# Fitting a minibinder to a capsid protein

An arginine stands among the leucines on one face of this capsid protein, a long, charged side chain in a largely hydrophobic patch of helices. That patch and the loops beside it are the target for a 63-residue minibinder, which meets them with three strands and a loop.

Target sequence: MEILNPQAELTNALLHVLPLLGVDTYFYLPQEAVEYPFIVVGEQLATGTYTKERPIVSLKQVIHVYALADELPYIQRLVKLIEATVFNLQKTENFNWVNTLDEDVLLMDDSTKDQLWHAAITFSCNSN

Starting binder: METYLEYFEVELGKATEEEGKRVAEEIIEENKDRLVEVKSLLVMENIKGDIVVFTNLELKKPQ

The structures here are computed rather than measured, so every effect on binding should be read as a prediction. Each variant makes one substitution in the baseline, meaning the best binder so far.

## Strands 1 and 2 against the helices

What happens when an acid on binder strand 2 is shortened by E45D? The variant comes out about level in the prediction. The binder's E45 only grazes target L81, and D45 stays just as marginal, brushing target L21 and L81. Other contacts shuffle: binder S40 gains a hydrogen bond to the backbone of target K91, and binder L42 and M44 gain packing, while binder Y7 and N46 lose hydrogen bonds. The starting design remains the baseline.

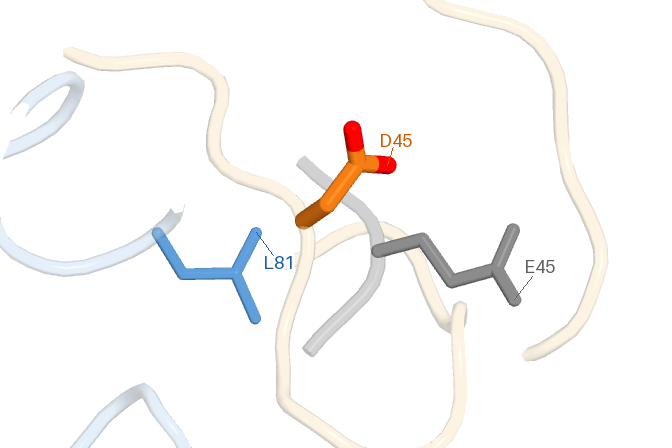
E45D near target L81, with the old side chain in gray, the new one in orange and the target in blue. Dashes in these pictures mark polar contacts in a single prediction; the discussion ignores those that don't recur across predictions.

Does it matter if strand 1 trades an acid for a neutral amide, as in E9N? The prediction is essentially unchanged. Binder E9 hydrogen bonds to target H16 and rests against target L20, whereas N9 keeps only the leucine contact. This suggests that the bond to the histidine is dispensable. The substitution is not kept.

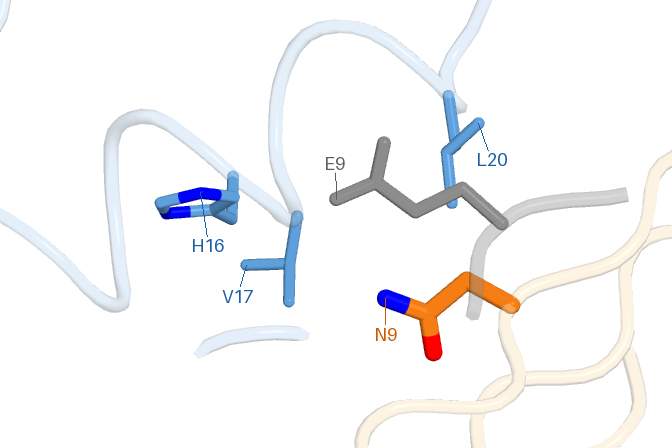
E9N with target H16, V17 and L20.

How does N46I, a hydrophobic replacement at the end of strand 2, fare? It comes out far behind in the prediction. Binder N46 hydrogen bonds to the backbone of target L20 and lies against target L21. With isoleucine there, the binder cannot be placed on the target with confidence, so there are no new contacts to read. Isoleucine's side chain cannot form that hydrogen bond, which may be the trouble even among leucines. The baseline keeps N46.

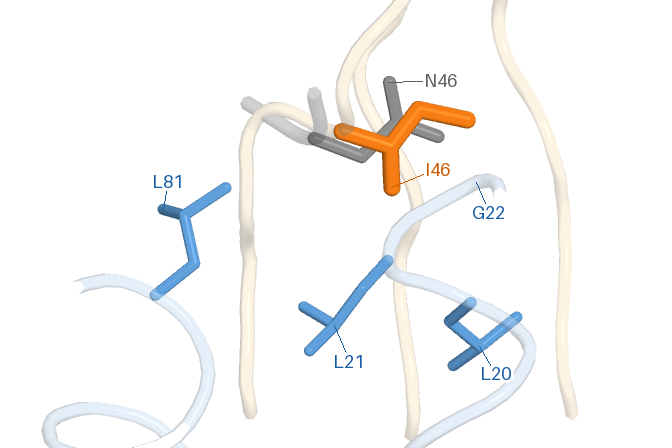
N46I laid onto the earlier design's pose, with target L20, L21, G22 and L81.

What about Y7P, which exchanges a tyrosine on strand 1 for proline? In the prediction, this variant comes out far ahead. Binder Y7 hydrogen bonds to target N12 and leans on target H16, while P7 only skims H16. Elsewhere, binder S40 gains a hydrogen bond to the backbone of target K91, and binder L42 and M44 settle against target V17 and L20, respectively.

Those same gains appear with E45D to no benefit, so the contacts do not readily explain the result. Proline restricts the backbone and usually suits strands poorly, but here it may favor a useful local shape. Y7P joins the baseline.

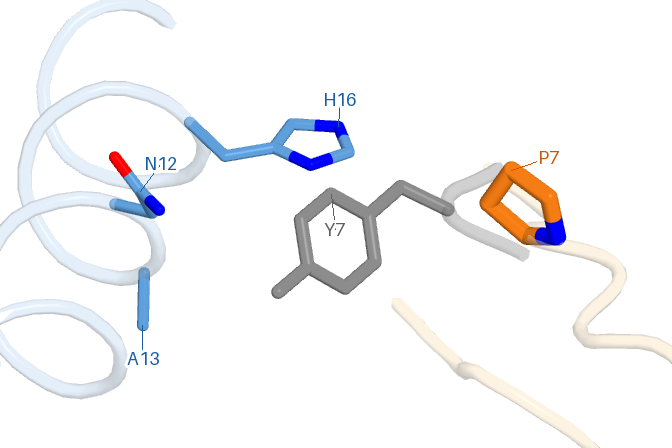
Y7P with target N12, A13 and H16.

## Across strands 2 and 3

What does E37I do on strand 2, near a lysine in a target loop? It comes out behind in the prediction. In this baseline, binder E37 lightly touches target K91, and I37 finds no lasting partner. Opposite charges attract even without close packing, so losing the acid plausibly costs more than the light contact implies. E37 stays.

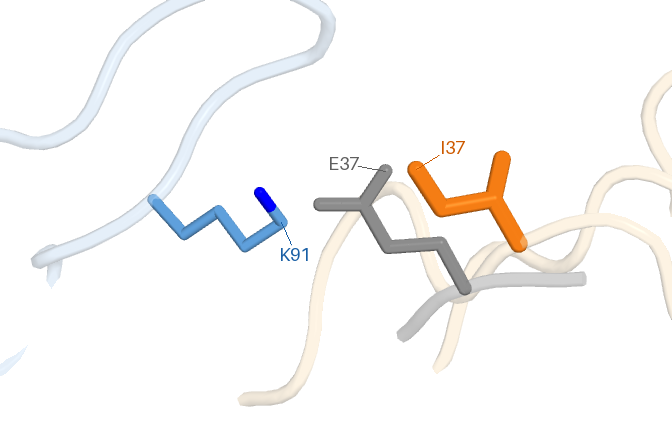
E37I beside target K91.

How does strand 3 take the larger side chain of V52Y? The prediction puts it far behind. Binder V52 scarcely reaches target L20, and Y52 does press against it. However, target H16 loses both its hydrogen bond with binder E9 and its packing with binder F54. The ring seems to win its own contact by disturbing its neighbors, and the baseline retains valine.

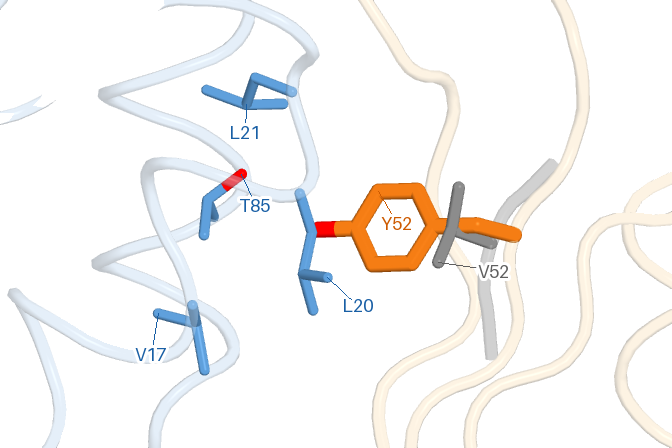
V52Y with target V17, L20, L21 and T85.

What follows if E45M removes a charge from strand 2? The two designs finish roughly even in the prediction. In the current baseline, binder E45 forms a salt bridge with target R77 and lies against target L81. M45 gives up the bridge and keeps the packing, and binder I47 also gains contact with that leucine. Either hydrophobic contact compensates or the bridge adds little. The baseline is unchanged.

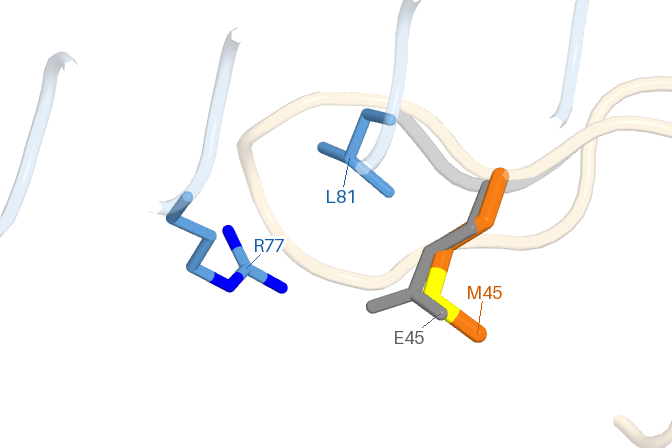
E45M with target R77 and L81.

And if L41K adds a charge to the same strand? This variant comes out ahead in the prediction. Binder L41 just brushes target N88, and K41 makes no consistent contact with the target. Binder S40 also loses its bond to the backbone of target K91, and binder L42 leaves target V17, so the contacts do not account for the gain. Lysine may simply suit a position exposed to water better than leucine does. L41K is carried forward with Y7P.

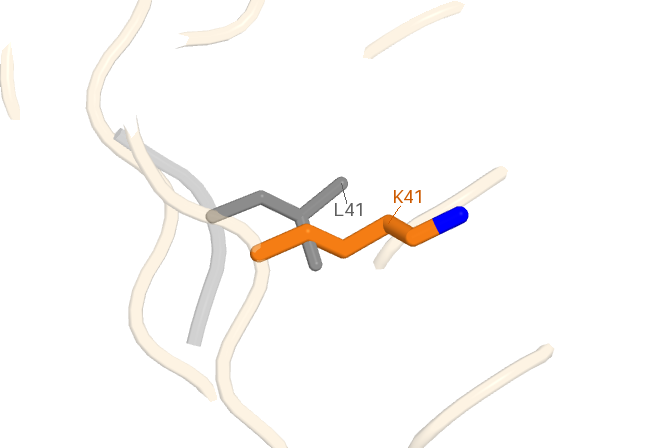
L41K, with no target residue close enough to be drawn.

What is the effect of an aromatic ring at the end of strand 2, with N46W? The variant falls far behind in the prediction. Here binder N46 sits against target L21 and uses its backbone to hydrogen bond with target R77. The tryptophan variant yields no reliable bound arrangement. As with isoleucine, a larger and more hydrophobic side chain appears to be a poor match for this spot, so asparagine stays.

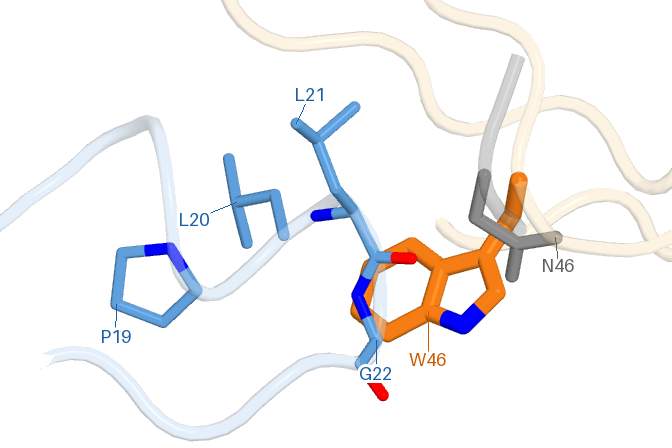
N46W laid onto the earlier design's pose, with target P19, L20, L21 and G22.

## The target's K91 loop and the strand faces

How does K39V, which puts a short hydrophobic residue on strand 2, compare? It lands far behind the baseline in the prediction. Binder K39 hydrogen bonds to the backbone of target E93, whereas V39 rests against target K91. Binder L5 gains packing on that loop too, but binder P7, M44 and I47 lose contact with target H16, L20 and V23, respectively. Lysine's reach and hydrogen bond may help seat the whole binder, and K39 is retained.

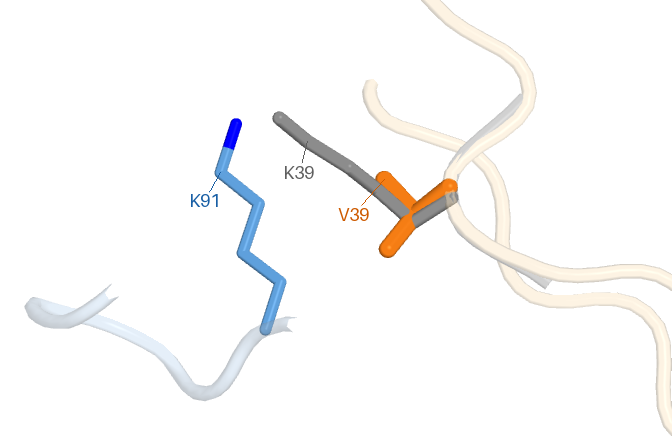
K39V near target K91, with the old binder laid onto the new pose.

What happens when F54S puts a small polar residue on strand 3? The predicted result is far behind the baseline. Binder F54 spreads across target H16, V17 and L20, while S54 has no stable contact. Binder L5, P7 and K39 lose contacts as well. The phenyl ring probably both covers the hydrophobic helix surface and steadies the surrounding interface. The baseline keeps it.

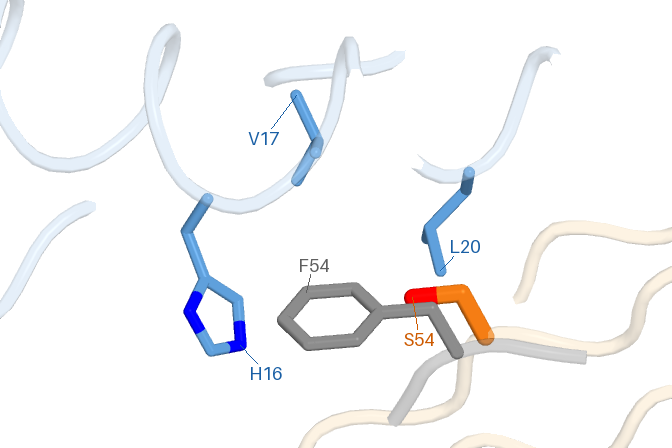
F54S with target H16, V17 and L20.

Where does L42G, which removes a strand 2 side chain entirely, leave the design? Far behind in the prediction. Binder L42 nestles against target N88, and glycine offers nothing in its place. Binder V52 gains packing with target L20, but binder P7 and F54 both come away from target H16. Lost packing and a more flexible strand are both plausible causes, and this variant cannot separate them. L42 remains.

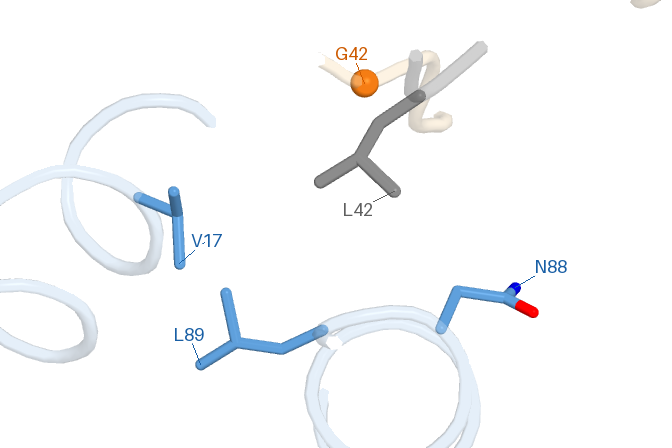
L42G with target V17, N88 and L89.

What does a hydrophobic residue do on strand 1, with E9I? It comes out ahead in the prediction. Binder E9 bonds to target H16 and lies against target L20, while I9 only grazes target V17 and L20. The binder also shifts its pose. Its L5 leaves target E93 to pack against target Q90 and K91, adding a backbone hydrogen bond to the latter. Binder P7 leaves target H16, and binder E37 loses a salt bridge with target K91.

Since E9N, on an earlier baseline, also removes the charge and the histidine bond without a gain, the benefit may come from the new seating or from isoleucine's preference for strands. E9I enters the baseline alongside Y7P and L41K.

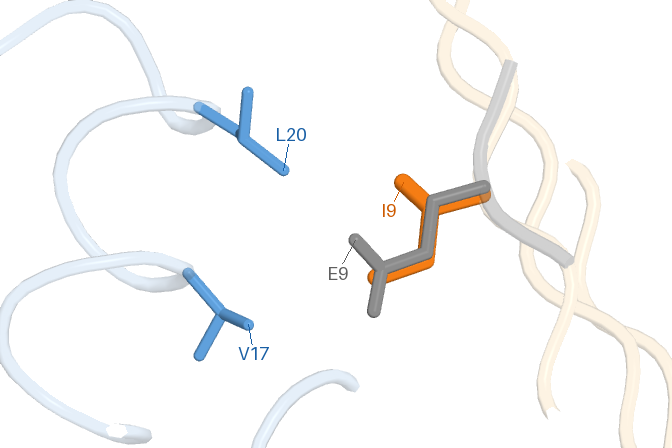
E9I with target V17 and L20, the old binder laid onto the new pose.

How does N56L fare on strand 3, swapping an amide for a hydrocarbon of similar size? The prediction leaves it far behind. Binder N56 hydrogen bonds to the backbone of target N88 and rests on target Q90. L56 preserves the packing but cannot make the bond, and target Q90 also loses its contacts with binder L5 and S40. The amide likely helps hold this group of interactions together, and it stays in the baseline.

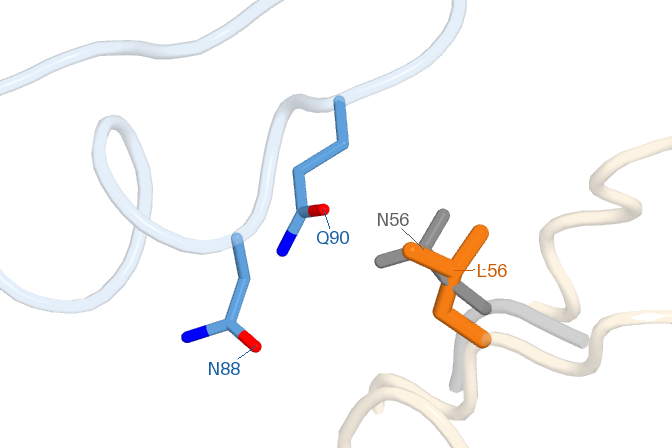
N56L with target N88 and Q90.

## The tip of strand 2 and the binder loop

What about a longer, charged side chain at the strand's tip, with N46E? This one comes out far behind in the prediction. Binder N46 bonds to the backbone of target L20, lies against target L21 and bonds through its own backbone to target R77. With glutamate, no dependable pose emerges. Taken with isoleucine and tryptophan, this suggests that polarity alone is insufficient, and that the position favors a compact hydrogen bond donor. N46 is kept.

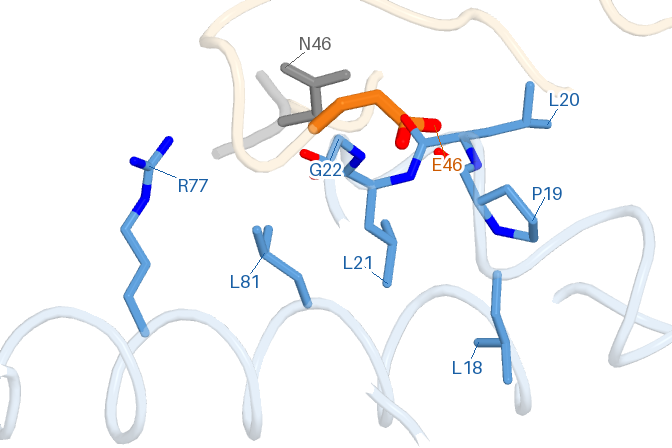
N46E laid onto the earlier design's pose, with target residues including L20, L21, G22 and R77.

Does moving a side-chain branch with I47L change anything in the loop? The variant comes out about even in the prediction. Both residues make a backbone-to-backbone hydrogen bond with target L21. Binder I47 touches target G22, Y74 and R77, while L47 touches target R77, L78 and L81. The site appears to accept either shape, and the baseline stays as it is.

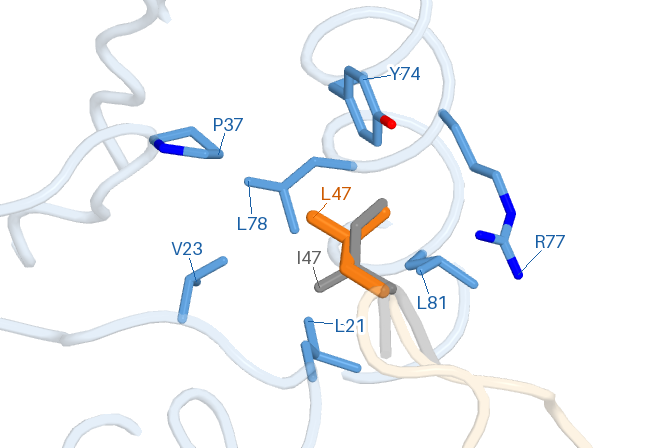
I47L with target residues including L21, Y74, R77, L78 and L81.

## The whole interface

The best design carries Y7P, E9I and L41K. It comes out far ahead of the start in the prediction, and its interface is modeled with confidence.

Final binder: METYLEPFIVELGKATEEEGKRVAEEIIEENKDRLVEVKSKLVMENIKGDIVVFTNLELKKPQ

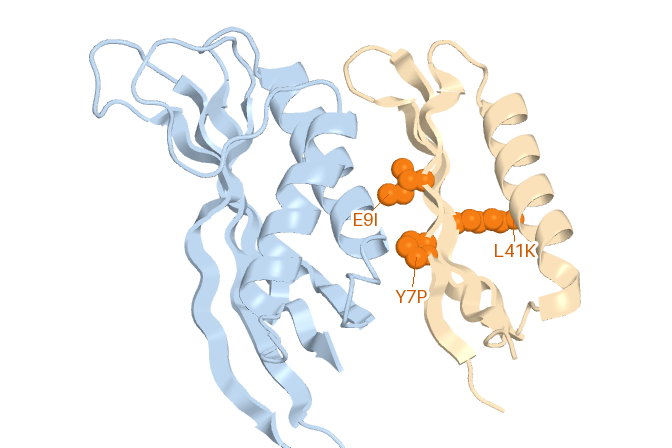
The final complex, with the target in pale blue, the binder in pale orange and the side chains that differ from the start as orange spheres.

The predictions favor a binder that covers the target's helices with hydrophobic side chains. In the final model, binder F54 lies on target L20 and T85, binder L42 on target A84 and N88, and binder M44, which no variant tests, on target L21 and L81. In the binder's loop, either isoleucine or leucine serves at position 47.

Around that packing, the predictions favor small amides that reach the target's backbone: binder N46 at target L20, and binder N56 at target N88. They also prefer proline at binder position 7, isoleucine at 9 and lysine at 41, although direct contacts explain little of those preferences. Binder position 45 tolerates either acid or methionine.

The changes to avoid on the binder, by these predictions, are stripping the bulk from L42 or F54, replacing the amide of N46 or N56, crowding position 52 with tyrosine, and trading the charged E37 or K39 for a branched hydrophobic residue.